Fitting a nanobody to an AraC effector-binding domain

A surface that mixes aromatic and aliphatic side chains with charged ones poses a double problem: a binder must cover the greasy parts without burying polar groups that lack partners. The target here, an AraC effector-binding domain-containing protein from a Rikenellaceae bacterium, spreads such a surface across helices, strands and loops. All structures and outcomes below come from computational predictions assessed at the interface, not from measurements.

Target sequence: MIVKLEQRIETKEDVSALSVRLTGDYKNVDYSGAWEKIVKYCKDENLVGCIDAEYINVYLDDPTTTPAEKCRVDVGIAHPKLGGLQSEGEVRVGTLEGGKFIVFLHKGPYTELGQVYEEVYGHLLQENGVEVLPKAMFEKYLNDPALTKPEDLLTELWIPIA

Starting nanobody: QVQLVESGGGLVQTGGSLRLSCAASGRDLDDYSIGWFRQAPGKEREFVSSINLLLGKTFYANSVKGRFTISRDNAKNTVYLQMNSLKAEDTAVYYCAARNWYEAYGSGKRGPLYWGQGTQVTVSS

Backbone model:
Amino acid sequence: MIVKLEQRIETKEDVSALSVRLTGDYKNVDYSGAWEKIVKYCKDENLVGCIDAEYINVYLDDPTTTPAEKCRVDVGIAHPKLGGLQSEGEVRVGTLEGGKFIVFLHKGPYTELGQVYEEVYGHLLQENGVEVLPKAMFEKYLNDPALTKPEDLLTELWIPIA
Amino acid sequence: QVQLVESGGGLVQTGGSLRLSCAASGRDLDDYSIGWFRQAPGKEREFVSSINLLLGKTFYANSVKGRFTISRDNAKNTVYLQMNSLKAEDTAVYYCAARNWYEAYGSGKRGPLYWGQGTQVTVSS
């Protein structure tokens, strides 16, 4: 039985981001290694006070049309205070692009996200009558990934629309 | 290896306040999320609040938002839970807990790796 996802329309401004780009099958790339590099960067720069930072994955390629080994995901954080920082090695400073989005909320293990994407792209986007733009979508993680049980994880899917 | 010692529990009337403390010791504490769980008799432990020690990002269960505030004392490696507007439903043993936050992200294992011994909070009418 498919549970209806909570959904809403949001407009978001551009915001500064730190990220590490991973290339490969989204199920097999080294997310933990990317975060280790981000953490090291934050320590080296003495970054503090980003209490409302957004934890995000920006998916640049559609795995149904791009070979898995060429798919790219930018793993990182977004916050206005990151502006003005310099890229260092694999850690890049850039912009999480704003605009208009349809947002879907999922509660549950990250292993369910494949099914969530199938429901969203196969059904819910058509129901809402939205025009999906050819821009990267992103996942936003709402609760503490370290201390949250898998069944209680909260993930938003931010899909750019006209 | 991280060690966690809680203090500050006690008996308080509905509407009152308590402040719990969690003294943390160990290496590389900034790599950790430290937070609070609670367990009423016969129930599973439930998440209350946590703080990412590197960036200071805080998280709250919906049942405590607006009433509880988590914070840290940078000088003492101590994490505090300020509990205001206490209700009978807040009665529980409160545990401090910690896990390296980026390791959990990649491993498929989640939840606390280190626990304190617990401190009793009792809210009476």

Numbering is sequential along each chain and follows no antibody scheme. Edits always refer to the binder and are made on the current lead, initially the starting nanobody.

The first step is Y105F in CDR3, where Tyr105 packs against target Trp35, Tyr141 and Pro145 and hydrogen bonds to target Asn57. With Y105F, the binder likely ranks alongside the current lead, which stays. The phenylalanine keeps only the Trp35 and Pro145 contacts, suggesting that the hydroxyl adds little.

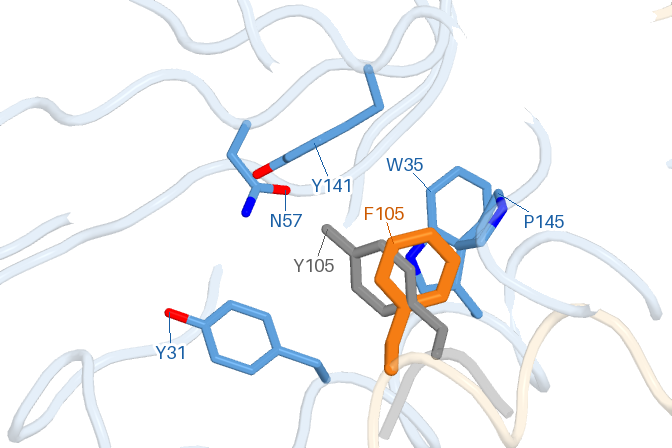
Y105F near target Trp35, Asn57, Tyr141 and Pro145, with the old side chain gray, the new one orange and target residues blue. In every panel, a dashed line is a polar contact in that particular model; the text follows the consensus of the predictions, so the two can differ.

The next step combines S33D, F59P and Y105N. Ser33 in CDR1 hydrogen bonds to target Asp144 and touches Leu147, Phe59 in CDR2 lies against target residues 142 to 144, and Tyr105 sits as before. The set is a large predicted loss for binding. No reliable pose emerges. Placing a carboxylate near target Asp144 and removing aromatic rings are both plausible causes.

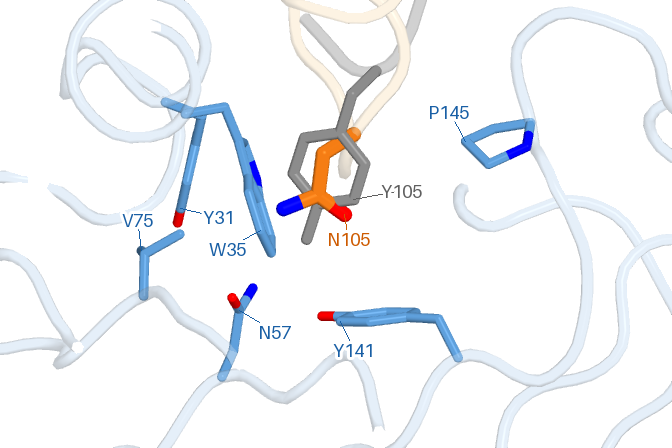
Y105N near target Trp35, Asn57, Tyr141 and Pro145.

K57V, A98V and G111M follow. In CDR2, Lys57 contacts target Ile51, Tyr55 and the Ala53 backbone. In CDR3, Ala98 grazes target Leu147, and Gly111 shares a backbone hydrogen bond with Ala146. The predicted outcome for target engagement is essentially no change, so the lead stands. Val57 packs against the same neighbours and Val98 remains peripheral. Met111 loses contact, but binder Arg99 now bonds to the target Ala146 backbone, perhaps compensating.

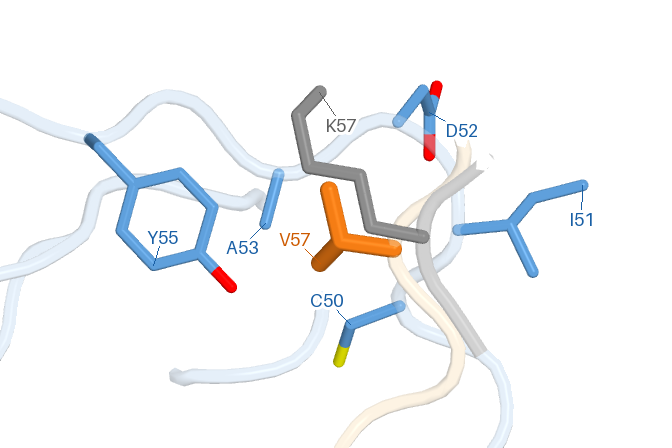
K57V near target Ile51, Ala53 and Tyr55.

S33W changes only the serine beside target Asp144 and Leu147. With it, the binder is predicted to grip the target far worse. The complex has no dependable pose, probably because an indole cannot fit where the small hydroxyl meets this loop.

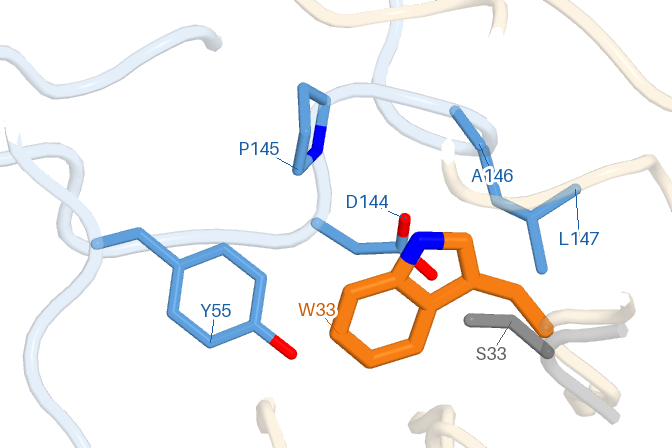
S33W near target Asp144, Ala146 and Leu147.

G106R replaces a CDR3 glycine that only brushes target Ser32. With G106R, the binder likely ranks far above the current lead, and it becomes the new lead. Arg106 hydrogen bonds to Ser32 and forms a salt bridge with target Glu36. Its long, positive side chain apparently reaches partners that glycine cannot, outweighing a lost salt bridge between binder Asp31 and target Lys43.

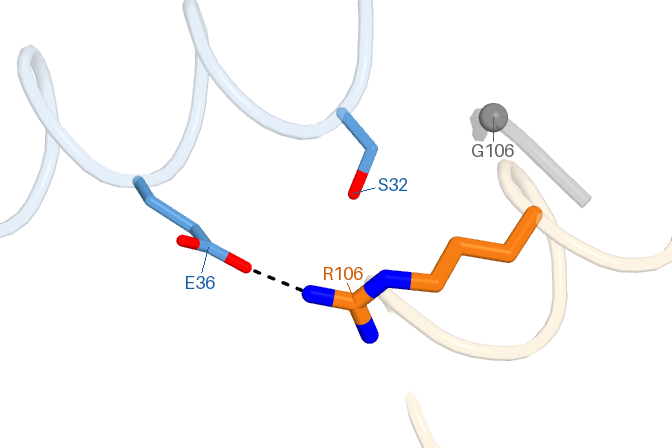
G106R near target Ser32 and Glu36.

S33N, T58K and Y102V come next. Ser33 bonds to target Asp144, Thr58 in CDR2 skims Asp52, and Tyr102 in CDR3 covers target Trp35, Glu36 and Val39. Together they are a predicted loss for binding. Asn33 preserves the hydrogen bond and Lys58 gains a backbone bond to target Asp52, but Val102 reaches only Glu36. Reduced hydrophobic cover may be responsible, though no edit is isolated.

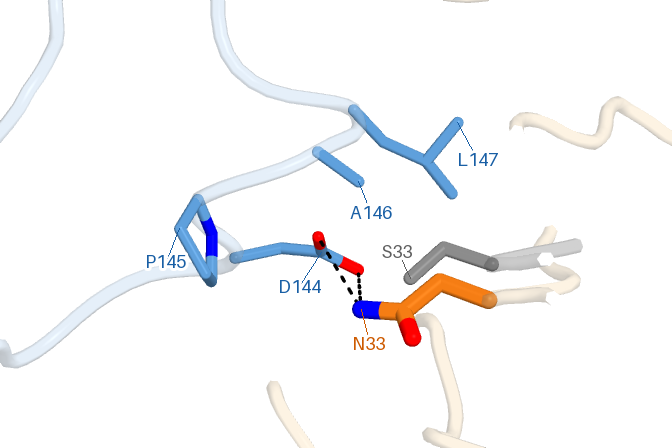
S33N near target Asp144, Ala146 and Leu147.

A104G removes a CDR3 methyl group that rests on target Ala146. The modelled outcome for engagement is a loss. Gly104 makes only glancing contact with target Tyr110, Pro145 and Ala146, and binder Lys57 loses a salt bridge to target Asp52. In this version of the loop, the methyl may supply useful packing or stiffness.

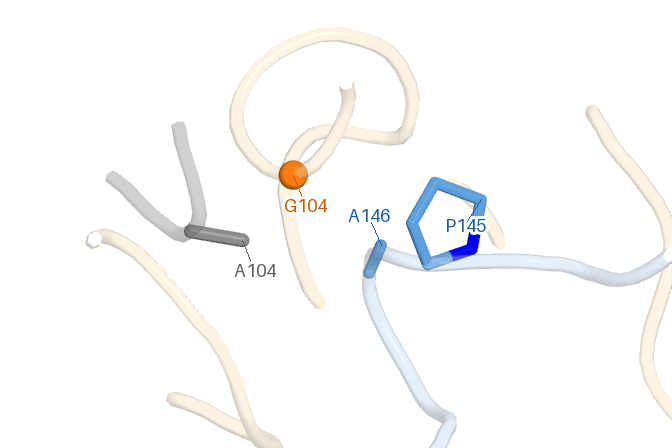
A104G near target Pro145 and Ala146.

D30Y alters a CDR1 aspartate with no consistent target contact. This binder is expected to grip the target far worse. Tyr30 packs against target Val48, while binder Trp101 leaves target Tyr55. These modest shifts do not explain so large a drop.

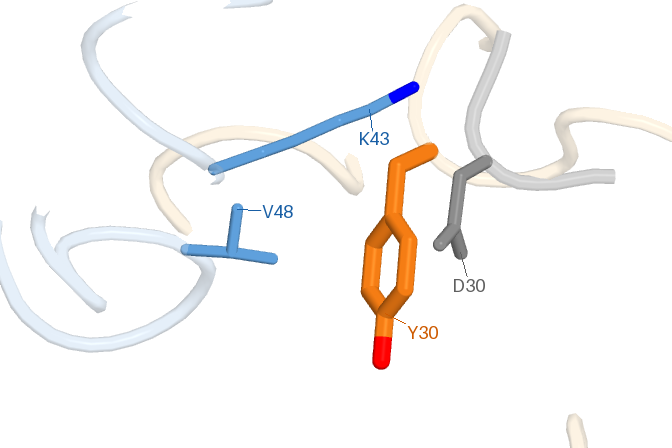
D30Y near target Lys43 and Val48.

The following step joins G35V, L55Y and Y105N. Gly35 in CDR1 grazes target Leu147. Leu55 in CDR2 packs against target Cys42, Tyr55 and Ile77, with a backbone bond to Gly49, and Tyr105 now lies on target Tyr31, Ser32 and Trp35. With these edits, the binder likely ranks far below the current lead. Val35 packs on Leu147, but the new tyrosine retains only target Tyr55, and Asn105 keeps Tyr31 and Ser32 while giving up Trp35. Disrupted hydrophobic packing in both CDR2 and CDR3 is a plausible cause.

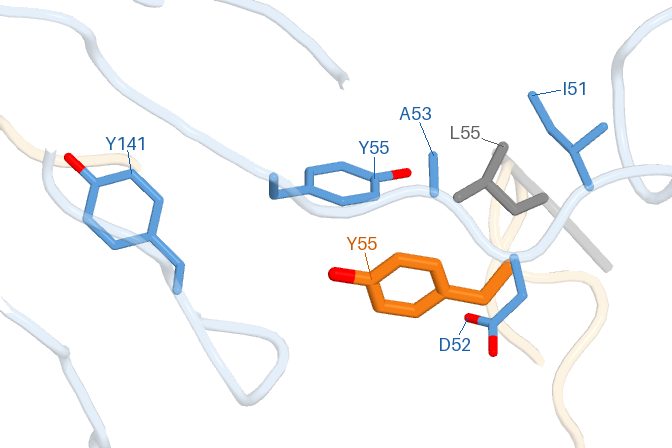
L55Y near target Ile51, Ala53 and Tyr55, with the old binder laid onto the new pose.

R106T replaces the arginine paired with target Ser32 and Glu36. The edit is a computed loss for binding. Thr106 scarcely reaches Ser32 and makes no salt bridge. Like glycine, it presumably lacks the length and charge this position favors.

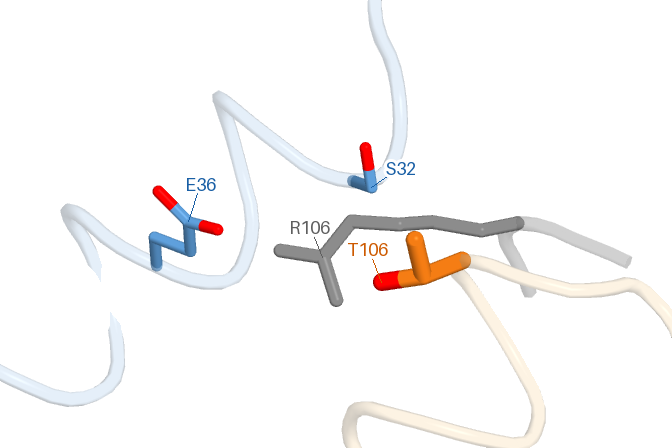
R106T near target Ser32 and Glu36.

N100K, A104G and Y105F all fall in CDR3. Asn100 has no lasting contact, Ala104 rests on target Ala146, and Tyr105 lies on target Tyr31, Ser32 and Trp35. The predicted outcome for engagement is an improvement, and all three are carried forward. Lys100 and Gly104 touch the target only lightly, whereas Phe105 packs among target Trp35, Tyr55, Tyr141 and Pro145. Since A104G alone was unfavorable and Y105F neutral on earlier leads, the gain may reflect the lysine or a joint rearrangement of the loop.

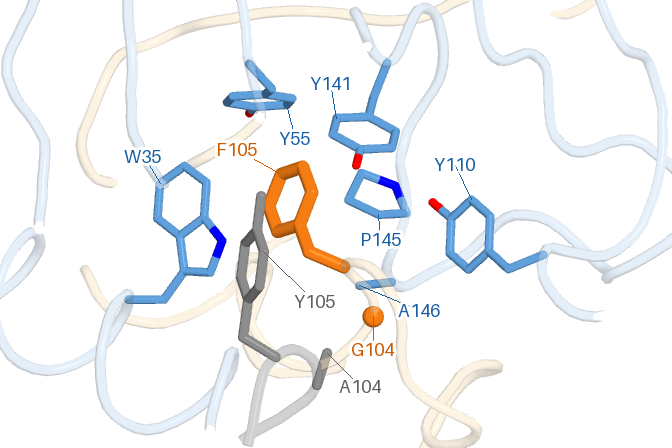
Y105F and A104G near target Trp35, Tyr55, Tyr141 and Pro145, with the old binder laid onto the new pose.

Next are I34A, S50D and G56D. Ile34 in CDR1 brushes target Leu147. In CDR2, Ser50 hydrogen bonds to target Asp144 and Gly56 skims Ile51. The edited binder is predicted to grip the target worse. Ala34 stays marginal and Asp56 touches target Gly49, while Asp50 sets a negative charge beside target Asp144. Trading a hydrogen bond for repulsion is a likely contributor.

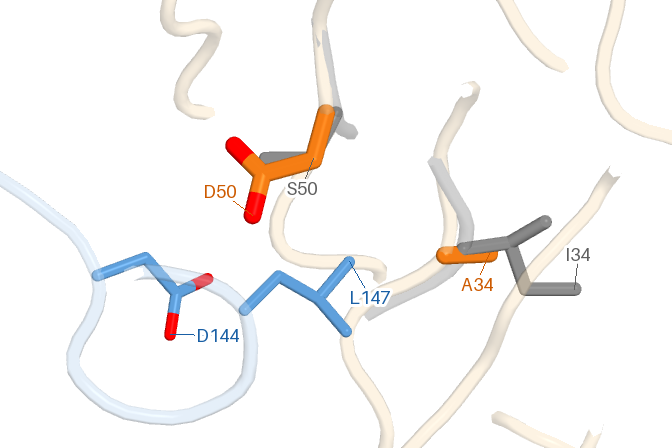
S50D and I34A near target Asp144 and Leu147.

S33E, Y102M and G104A change the serine bonded to target Asp144, the tyrosine on target Trp35, Glu36 and Val39, and the lightly engaged CDR3 glycine. This binder likely ranks below the current lead. Met102 retains target Trp35 and Val39, and Ala104 packs on Pro145. However, Glu33 brings like charge close to target Asp144, which also loses its bond from binder Ser50. Repulsion is again a reasonable suspect.

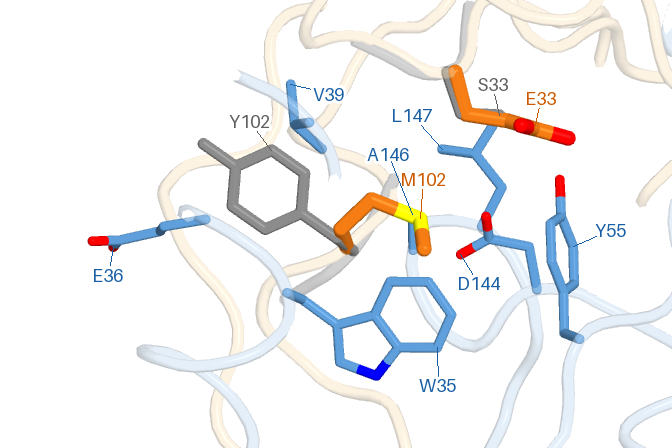
Y102M and S33E near target Trp35, Val39, Asp144 and Leu147.

Another step combines N52E, E103Y and L113M. Asn52 in CDR2 hydrogen bonds to target Tyr55, while Glu103 and Leu113 in CDR3 make no stable contact. The set is a predicted gain for binding and becomes the current lead. Glu52 keeps the bond and adds packing, Tyr103 settles against target Tyr55, Tyr141 and Pro145, and Met113 reaches target Leu147. Binder Asp28 and Asp30 take over from Asp31 in pairing with target Lys43. Added nonpolar contact probably helps, but this step cannot divide the credit.

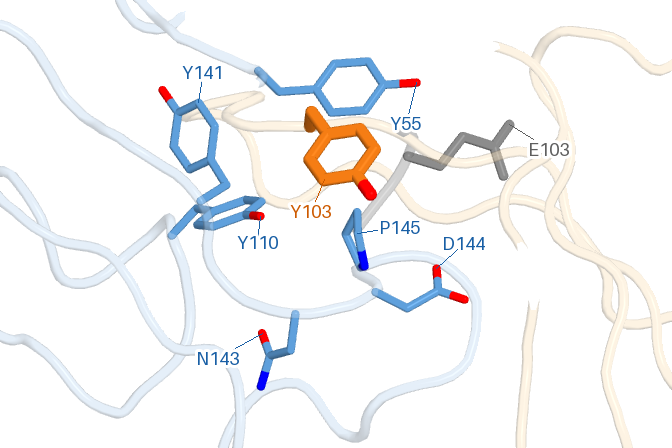
E103Y near target Tyr55, Tyr141 and Pro145, with the old binder laid onto the new pose.

Y103S removes the ring lying against target Tyr55, Tyr141 and Pro145. The computed outcome for engagement is a loss. Ser103 merely grazes target Ser32, and binder Gly104 loses a backbone bond to target Asn57. This single edit suggests that the ring itself contributes, by covering a patch that serine cannot span.

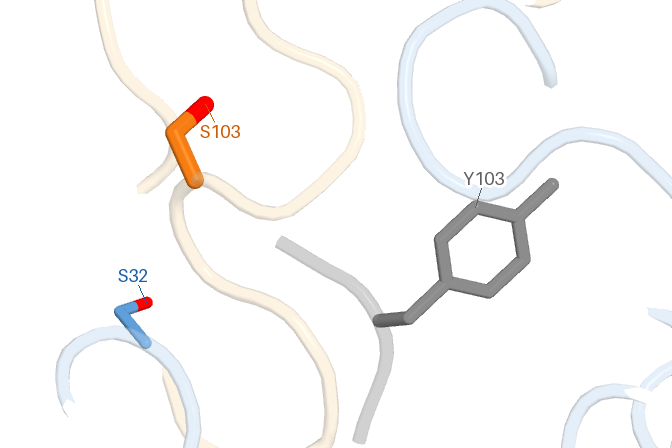
Y103S near target Ser32, with the old binder laid onto the new pose.

L55Y is then made alone. Leu55 here packs against target Ala53, Tyr55 and Ile77, and its backbone bonds to that of target Cys50 and Ile51. With L55Y, the binder is expected to grip the target far worse. The tyrosine touches target Cys42, Ile51, Tyr55 and Ile77, but the backbone bonds disappear, as in the earlier design containing this edit. The bulkier ring probably holds the two main chains out of register.

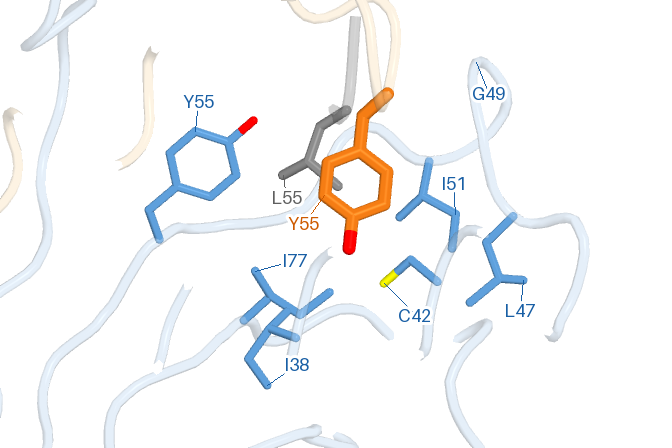
L55Y near target Cys42, Ile51, Tyr55 and Ile77.

The best design overall carries N52E, N100K, E103Y, A104G, Y105F, G106R and L113M. It is predicted to bind far better than the start, with a confidently modelled interface.

Its sequence: QVQLVESGGGLVQTGGSLRLSCAASGRDLDDYSIGWFRQAPGKEREFVSSIELLLGKTFYANSVKGRFTISRDNAKNTVYLQMNSLKAEDTAVYYCAARKWYYGFRSGKRGPMYWGQGTQVTVSS

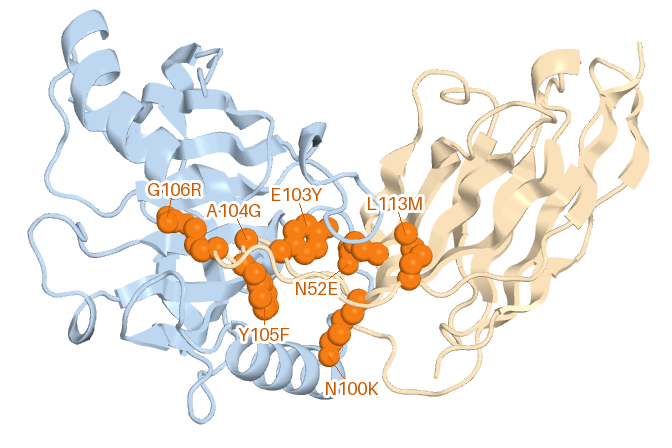
The whole final complex, with the target pale blue, the binder pale orange and side chains that differ from the start as orange spheres.

For this target, the predictions favor aromatic residues at binder positions 101, 103 and 105, covering the region around target Trp35, Tyr55 and Tyr141. They favor arginine at 106, although its partners depend on the pose: in the best design it has left target Ser32 and Glu36 to bond with Tyr59 and Glu139. Leucine suits binder position 55, packing near target Ile77 while allowing backbone pairing. Small neutral hydroxyls at binder positions 33 and 50 suit target Asp144, with nonpolar binder residues such as Phe37 and Met113 around Leu147, and CDR1 aspartates complement target Lys43.

The predictions disfavor tryptophan at binder position 33, tyrosine at 30 or 55, and short side chains at 103 or 106. Acids facing target Asp144 also appear unfavorable, though they are tested only alongside other edits.